Scientist: This site mixes positively charged arginines with aromatic rings and exposed leucines, so a binder must accommodate charge while covering oily surface. The target is an aminotransferase class I/class II large domain-containing protein from Kribbella steppae: MQSSTTTAVIGAAIGRHLRRLATALRDRRETTTRSLAERCPHLTVRAARPGGYHVWTSLPDAVRDDEAVAAALRHAVSVSPGSAYYLPGGPNRHLRLSYVAAASPEEIVRGVERLDQALRQLL

The starting design is a 93-residue minibinder: SEEEEEEEFEIEEVTEEQVEAVKKAFKKKYGEDLSEEEAELLVGQHNSDLKEAKELGDGDFNNKGTDADVLLDVFGTKESAEKFLKARKKILN

Backbone model:
């Protein structure tokens, strides 16, 4: 069994890197949440915490996350389903929207607009 | 100003088992080696997603623990994974 002292030191180093990364990504995170509110009203932002990889959103009851993922891909935008984190038969009405690899705020906005178009086709 | 002050948030614990699993899965799926630090960061962010899933969903959480393949679904493609690693290096260096 590893000692808790060794784990605590490793955890502190990871924590500092995560906080620096989250700070550097703040503009992307805020642009994503603002763009969703302004341009994709079908999604409800549920979580956009510092330290996360994604903005978590809820889909309308009529749209499963696997359907939304497929539609988004047809509109040239890649999103991730929340259902992978649950057992079969669990929640399937969440999308996880990554903002980590976006090259610019304009790329985020365009992606959100394409996502809105994709969801409109399912509604 | 956004890069001058670090944001405060609760950090989810990262274990050696998770780090080793992610390194192995990443090599298998993408043919690339992750450094220890890169693997630790990926696991940390994945554990943040696990926390969000627990808080948002009322269904049964995946009880098999963190599956490295589930973590790698975040990227979707090798290209996306490479963009993440490149962006992280720029941000942290």
């Amino acid at each position: 069994m590893q000692s808790s002292t060794t784990t605590a030191v490793i955890g502190a180093a990871i924590g500092r890197h995560l906080r620096r990364l989250a700070t550097a990504l703040r503009d992307r995170r805020e642009t994503t949440t603002r763009s969703l509110a302004e341009r994709c009203p079908h999604l409800t932002v549920r979580a956009a915490r510092p330290g996360g990889y994604h903005v978590w959103t809820s889909l309308p009851d009529a749209v499963r996350d696997d359907e939304a993922v497929a539609a988004a891909l047809r509109h040239a935008v890649s999103v991730s389903p929340g259902s992978a984190y649950y057992l079969p038969g669990g929640p399937n009405r969440h999308l996880r929207l990554s903002y980590v690899a976006a090259a610019s705020p304009e790329e985020i906005v365009r992606g959100v607009e394409r996502l809105d178009q994709a969801l409109r086709q399912l509604l | 100003s956004e890069e001058e002050e670090e944001e405060e948030f609760e950090i989810e614990e990262v274990t050696e088992e998770q780090v080793e699993a992610v390194k192995k899965a990443f090599k298998k799926k993408y043919g690339e080696d992750l450094s220890e630090e890169e693997a630790e960061l990926l696991v940390g962010q994945h554990n943040s997603d696990l926390k969000e899933a627990k808080e948002l969903g009322d269904g049964d959480f995946n009880n098999k623990g963190t599956d490295a393949d589930v973590l790698l679904d975040v990227f979707g493609t090798k290209e996306s994974a490479e963009k993440f690693l490149k962006a992280r290096k720029k941000i942290l260096n």

Colleague: Every structure and binding outcome here is a computer prediction, with nothing measured. Each trial is compared with the working design, the best so far, and only improvements are carried forward.

Scientist: Is binding better after E6Y/I91M, or not?

Colleague: Not better; it's predicted to be about the same. In the binder's opening loop, Tyr6 rests against target Arg19 as the glutamate did. In helix 4, Met91 keeps target Leu21 and Leu25 and trades Ala24 for Arg28, apparently one adequate hydrophobic fit for another.

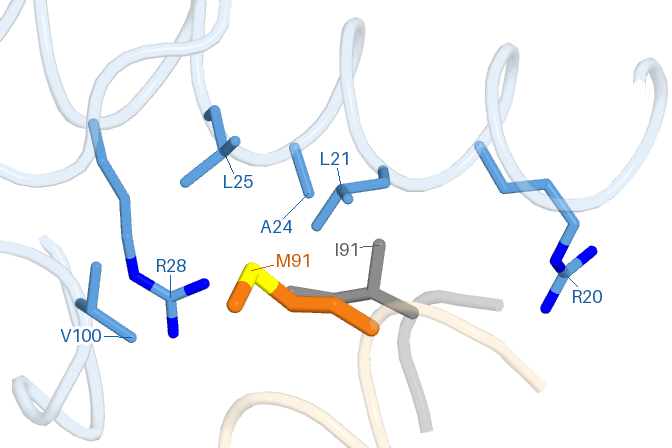
I91M, with the old side chain in gray, the new in orange, and target residues including Leu21, Leu25 and Arg28 in blue. Here and below, any dashes link polar atoms that lie close in one sampled model; the description keeps to bonds found in a majority of the models.

Scientist: With L56H/F61R, does the binder hold on any differently?

Colleague: Yes, its predicted hold weakens. Originally, Leu56 in helix 2 lies against target Arg46 and Trp56, and the binder's loop residue Phe61 meets target Tyr85. The variant can't be placed reliably. More polar side chains may suit these aromatic surfaces poorly, but this trial can't separate the mutations.

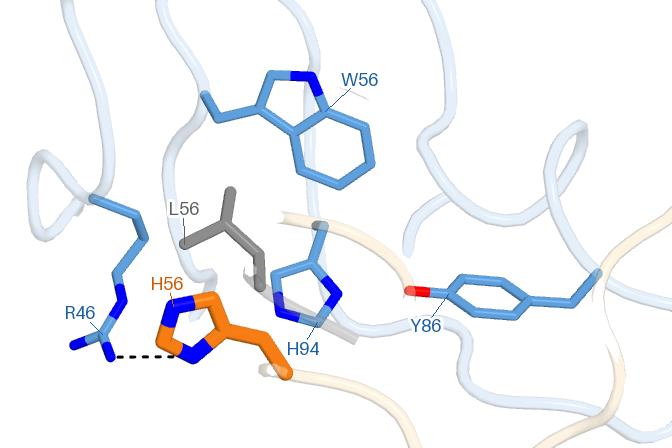
L56H beside target Arg46, Trp56, Tyr86 and His94.

Scientist: Is V74P a worse binder than the working design?

Colleague: No, it's expected to bind about equally. Val74 in helix 3 only grazes the target, whereas proline settles against target Tyr85. Proline lacks the backbone NH that helices use for hydrogen bonding, so a structural cost might offset the added contact.

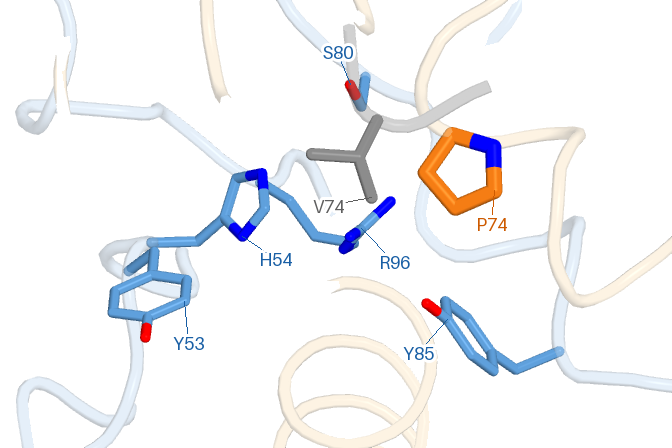
V74P with target Ser80, Tyr85 and Arg96.

Scientist: Does F9S/D49N improve binding, or not?

Colleague: It doesn't; predicted binding is worse. The binder's loop residue Phe9 covers target Leu18, Arg19, Ala22, Pro50 and Gly51. Asp49 in helix 2 hydrogen-bonds to target His54 and Trp56 and forms a salt bridge with Arg96. Serine removes hydrophobic bulk and asparagine removes the charge. Either could matter, and the variant has no dependable bound structure to inspect.

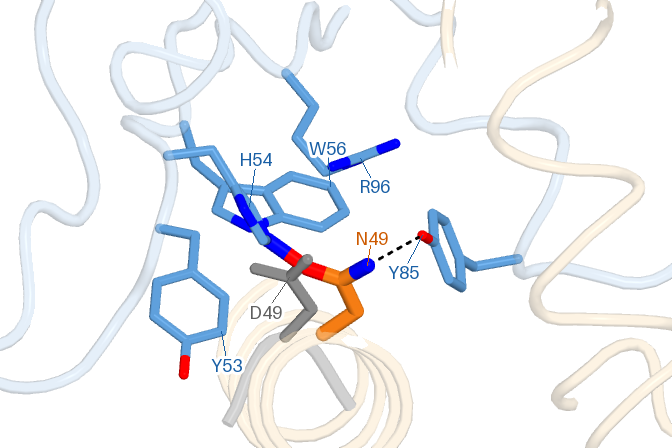
D49N among target His54, Trp56, Tyr85 and Arg96.

Scientist: If we swap in I11L/I91M, does the hold change?

Colleague: Not really, in the prediction. The binder's loop residue Ile11 sits against target Leu18, which leucine only brushes. Met91 now meets target Ala24, Leu25, Arg28 and Val100. Both positions stay hydrophobic, which may be why the reshuffling is tolerated.

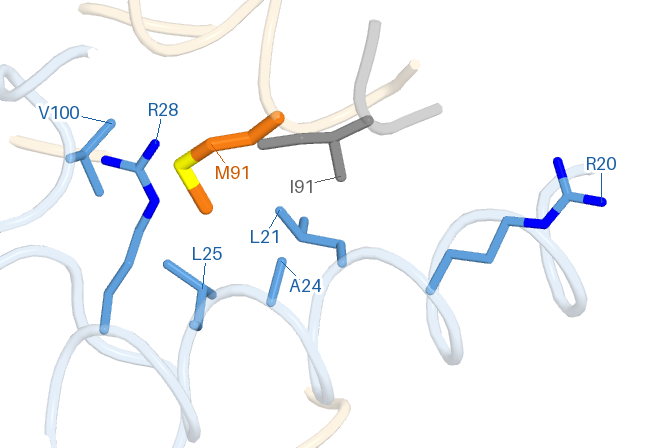
I91M with target Ala24, Leu25, Arg28 and Val100.

Scientist: Is the binder worse after E6A/E55D?

Colleague: No, computed binding is similar. Ala6 gives up target Arg19, and in helix 2 the shorter Asp55 loses the salt bridge to target Arg49. Neither contact seems essential, perhaps because water competes well for charged groups.

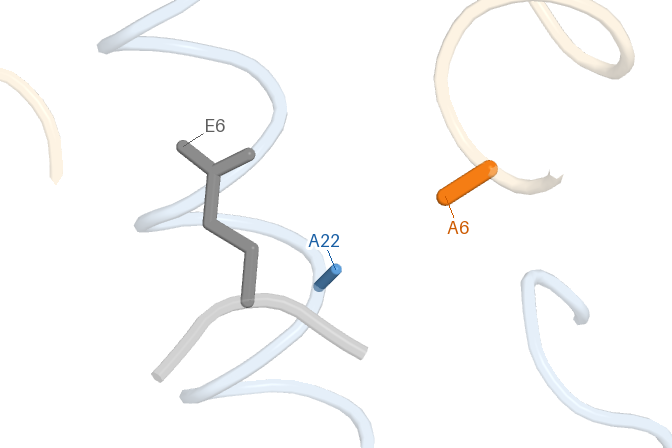
E6A near target Ala22, with the old binder overlaid on the new pose.

Scientist: Is binding any better with E16D?

Colleague: No better; the prediction is essentially unchanged. Neither acid at this helix 1 position keeps a steady contact with the target, so shortening it plausibly matters little.

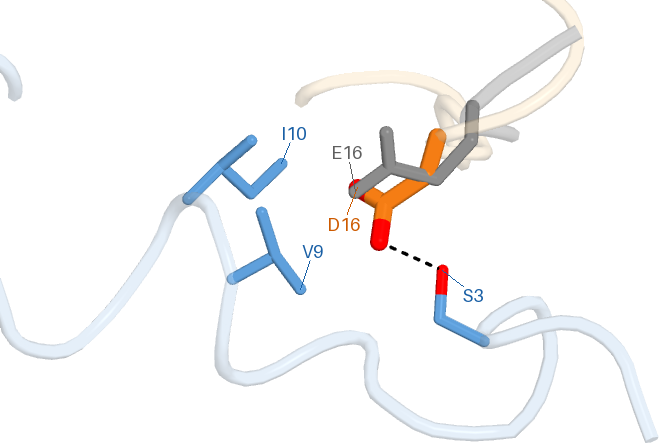
E16D with target Ser3, Val9 and Ile10.

Scientist: Does E3M/E7I alter the binder's grip?

Colleague: Not appreciably, as modelled. Binder position 3 makes no lasting contact either way. In the same loop, Ile7 loses the glutamate's salt bridges to target Arg26 and Arg29, and the binder shifts. The contacts don't explain why that costs so little.

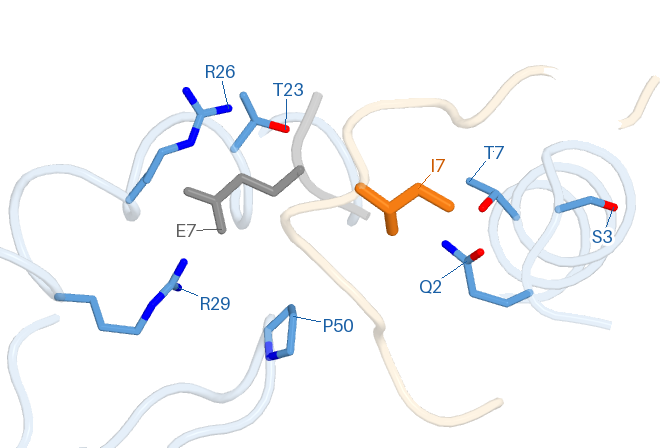
E7I with target Thr23, Arg26, Arg29 and Pro50.

Scientist: Is F61R alone worse than the working design?

Colleague: No, predicted binding is about level. Arg61 only skims target Tyr85 and Tyr86, so the phenylalanine's packing looks dispensable. That points to L56H, alone or in combination, as the cause of the earlier loss.

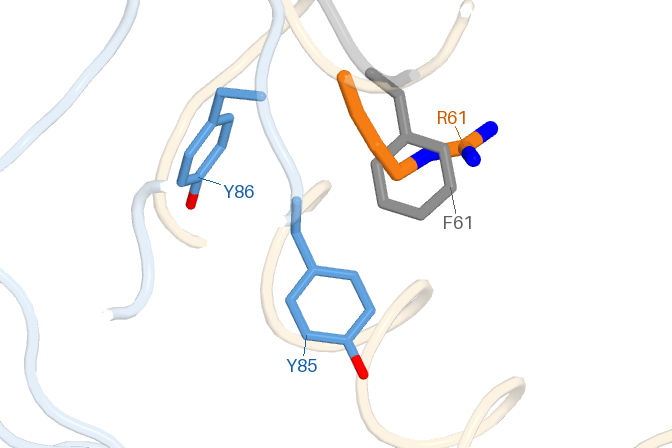
F61R beside target Tyr85 and Tyr86.

Scientist: Is binding better after G59V/D60K, or not?

Colleague: Better, yes, by prediction, and this becomes the working design. In the loop after helix 2, Val59 presses against target Tyr86, which glycine hardly reached. Asp60 paired its backbone with target Leu87. Lys60 instead hydrogen-bonds to the backbone of target Ala84 and Tyr85, and lies along Tyr85, Tyr86 and Leu87.

Valine's branches and lysine's long hydrocarbon stem may cover this patch better, outweighing a lost hydrogen bond from binder Gly57 to target Tyr86. Neither mutation can be credited alone.

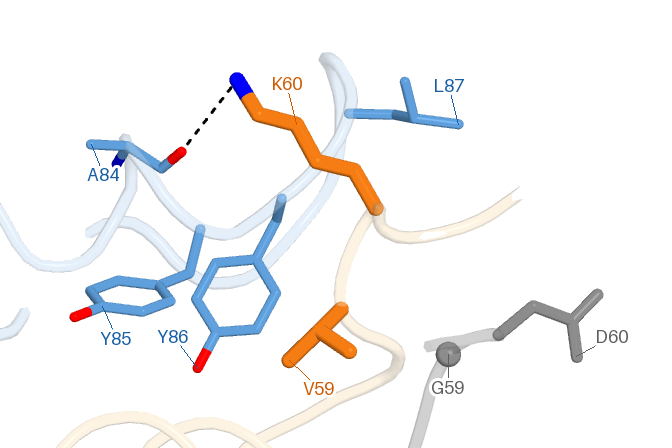
G59V/D60K with target Ala84, Tyr85, Tyr86 and Leu87, the old binder overlaid on the new pose.

Scientist: If we add E6P, does it hold on differently?

Colleague: Not really; the expected hold is as before. Binder Glu6 now only brushes target Arg19 and Thr23, and proline makes no steady contact. With tyrosine and alanine also tolerated, this loop position seems permissive.

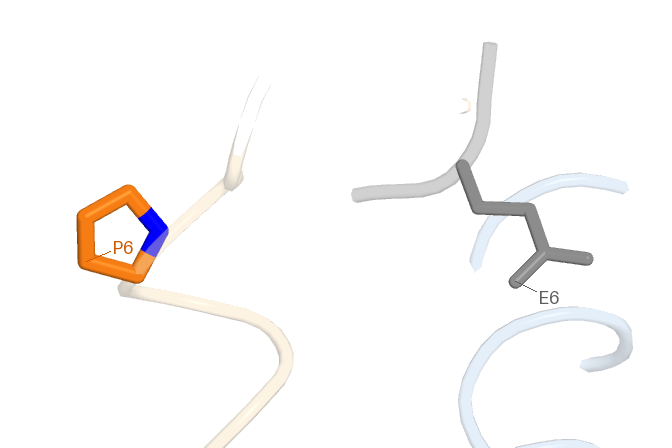
E6P with the old binder overlaid on the new pose and no target residue near enough to draw.

Scientist: Does D58S/R88A make a worse binder?

Colleague: No, it's predicted to bind far better, and both mutations join the working design. Arg88 in helix 4 had no stable target partner, whereas alanine nestles against target Leu21. The binder's loop position 58 stays marginal, near target Tyr86. Elsewhere, binder Val14 gains target Leu18, binder Val74 gains target Ala84, and binder Ser48 hydrogen-bonds to the backbone of target Gly52.

A small, helix-friendly alanine may let the surfaces sit closer than a bulky cation does, though D58S could contribute too.

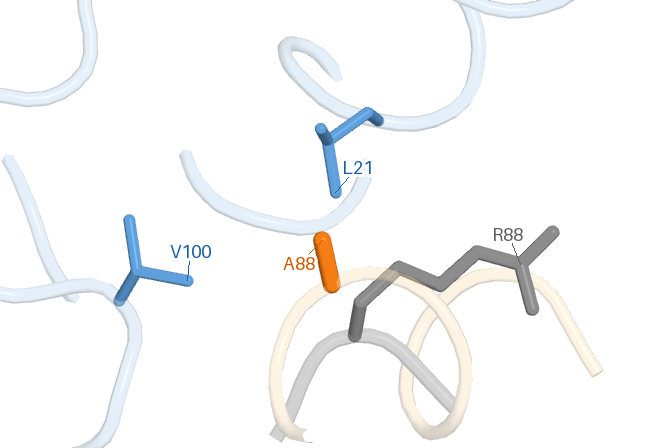
R88A facing target Leu21 and Val100.

Scientist: Does E2D improve binding, or not?

Colleague: It doesn't; predicted binding is far worse. Glu2, at the start of the binder, only grazes target Arg26, and aspartate loses even that. The binder shifts, breaking its Ser48 hydrogen bond and the salt bridge from its Glu52 to target Arg49. The local contacts don't explain so large an effect.

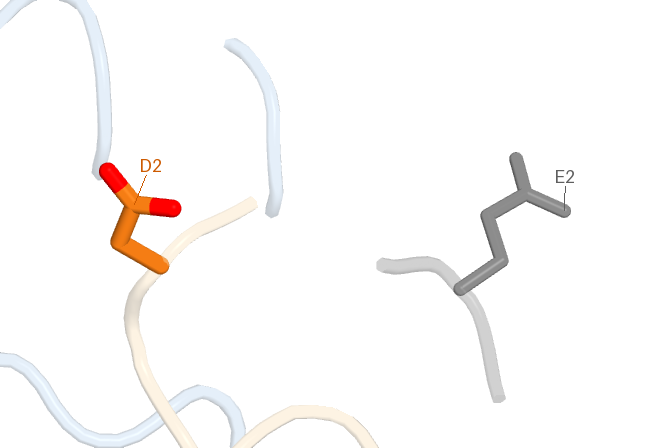
E2D with the old binder overlaid on the new pose and no target residue within drawing range.

Scientist: With F9L swapped in, is the hold any different?

Colleague: Yes, it's modelled to hold better, so the working design takes F9L. Leu9 keeps target Arg19 and Ala22 and exchanges Thr23 for Pro50. Next door, binder Glu10 gains a salt bridge to target Arg49 and a backbone hydrogen bond with target Pro50. Binder Ser48 trades its hydrogen bond for contact with target Tyr53. Leucine may let the loop settle closer while keeping hydrophobic bulk that serine lacked.

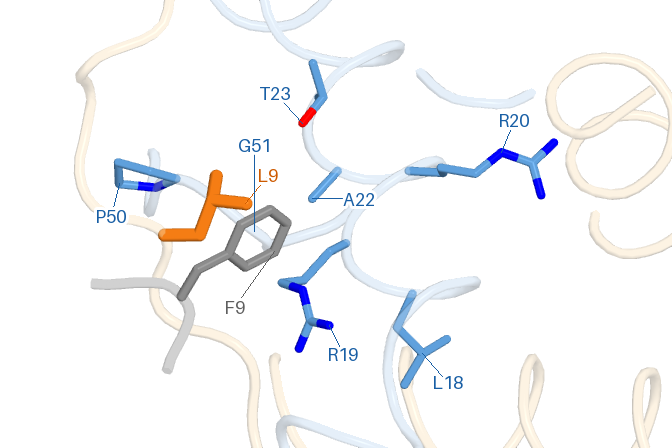
F9L among target Arg19, Ala22, Thr23 and Pro50.

Scientist: Is E52D/F84L worse than the working design?

Colleague: Yes, it's predicted to bind worse. Glu52 in helix 2 bridges both target Arg46 and Arg49; aspartate keeps Arg49 and the packing against Trp56 but loses Arg46 and Ala47. Phe84 in helix 4 spans target Tyr53 and Val100, while leucine reaches only Tyr53. Both mutations shorten reach, and either could be responsible.

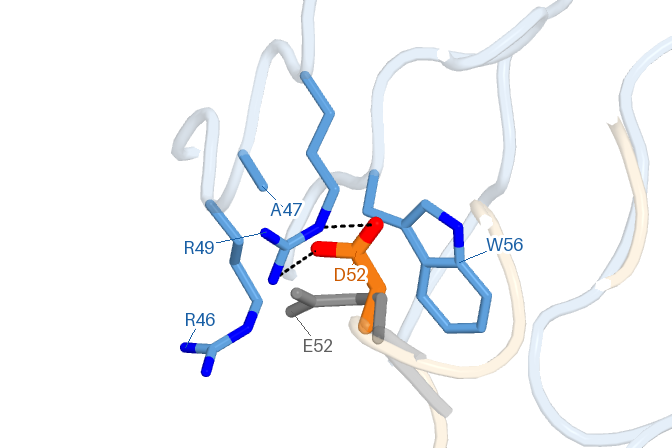
E52D with target Arg46, Ala47, Arg49 and Trp56.

Scientist: Is binding better after L92F, or not?

Colleague: Not better; it's computed to be far worse. Leu92, ending helix 4, fits against target Arg20 and Leu21 and makes a backbone hydrogen bond to Arg20. Phenylalanine keeps Leu21 but leaves Arg20 for target His17, and binder Glu10 loses its links to target Arg49 and Pro50. The larger, rigid ring may disturb how the whole binder sits.

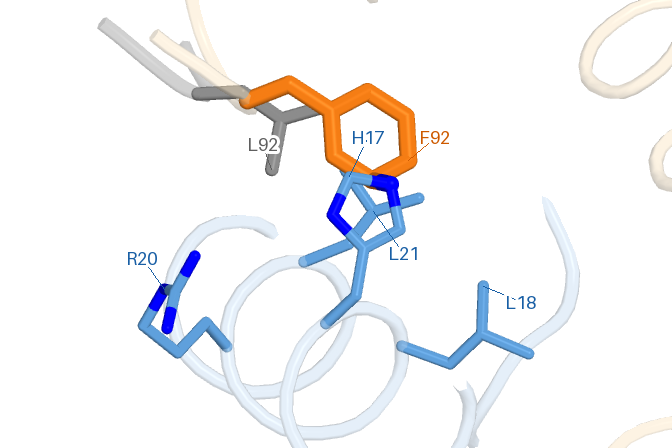
L92F with target His17, Leu18, Arg20 and Leu21.

Scientist: Which design comes out best overall?

Colleague: The one carrying F9L/D58S/G59V/D60K/R88A, with a confidently modelled interface and far better predicted binding than the start: SEEEEEEELEIEEVTEEQVEAVKKAFKKKYGEDLSEEEAELLVGQHNSDLKEAKELGSVKFNNKGTDADVLLDVFGTKESAEKFLKAAKKILN

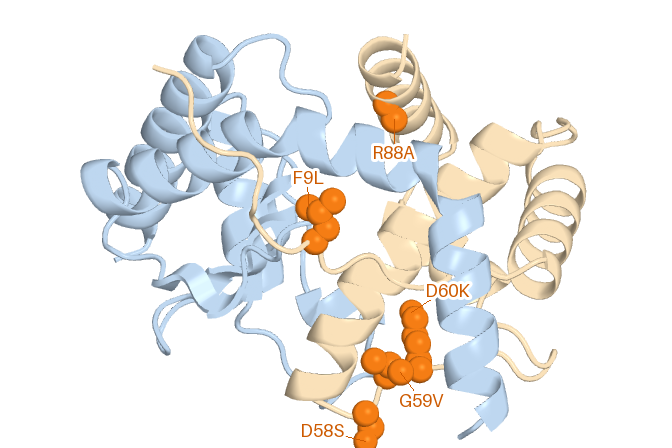
The final complex, with the target in pale blue, the binder in pale orange, and side chains that differ from the start as orange spheres.

Scientist: So what does this target want from a binder?

Colleague: In helix 2, the predictions favor well-placed acids beside a hydrophobic residue: Asp49 facing target His54, Trp56 and Arg96, a long Glu52 reaching target Arg46 and Arg49, and Leu56 on target Trp56. In the following loop, they favor Val59 and Lys60 along the target's Ala84 to Leu87 stretch. In helix 4, they favor Phe84 across target Tyr53 and Val100, with a small Ala88 and aliphatic Ile91 and Leu92 around target Leu21. In the opening loop, leucine suits position 9. Of these preferences, only those at 9 and 92 come from single mutations.

They argue against a phenylalanine at binder position 92, an aspartate at 2, and the paired changes that made 9 and 56 polar, neutralized 49, or shortened 52 and 84. Salt bridges from binder positions 7 and 55 appear expendable, so fit seems to matter more than pairing every target arginine with an acid.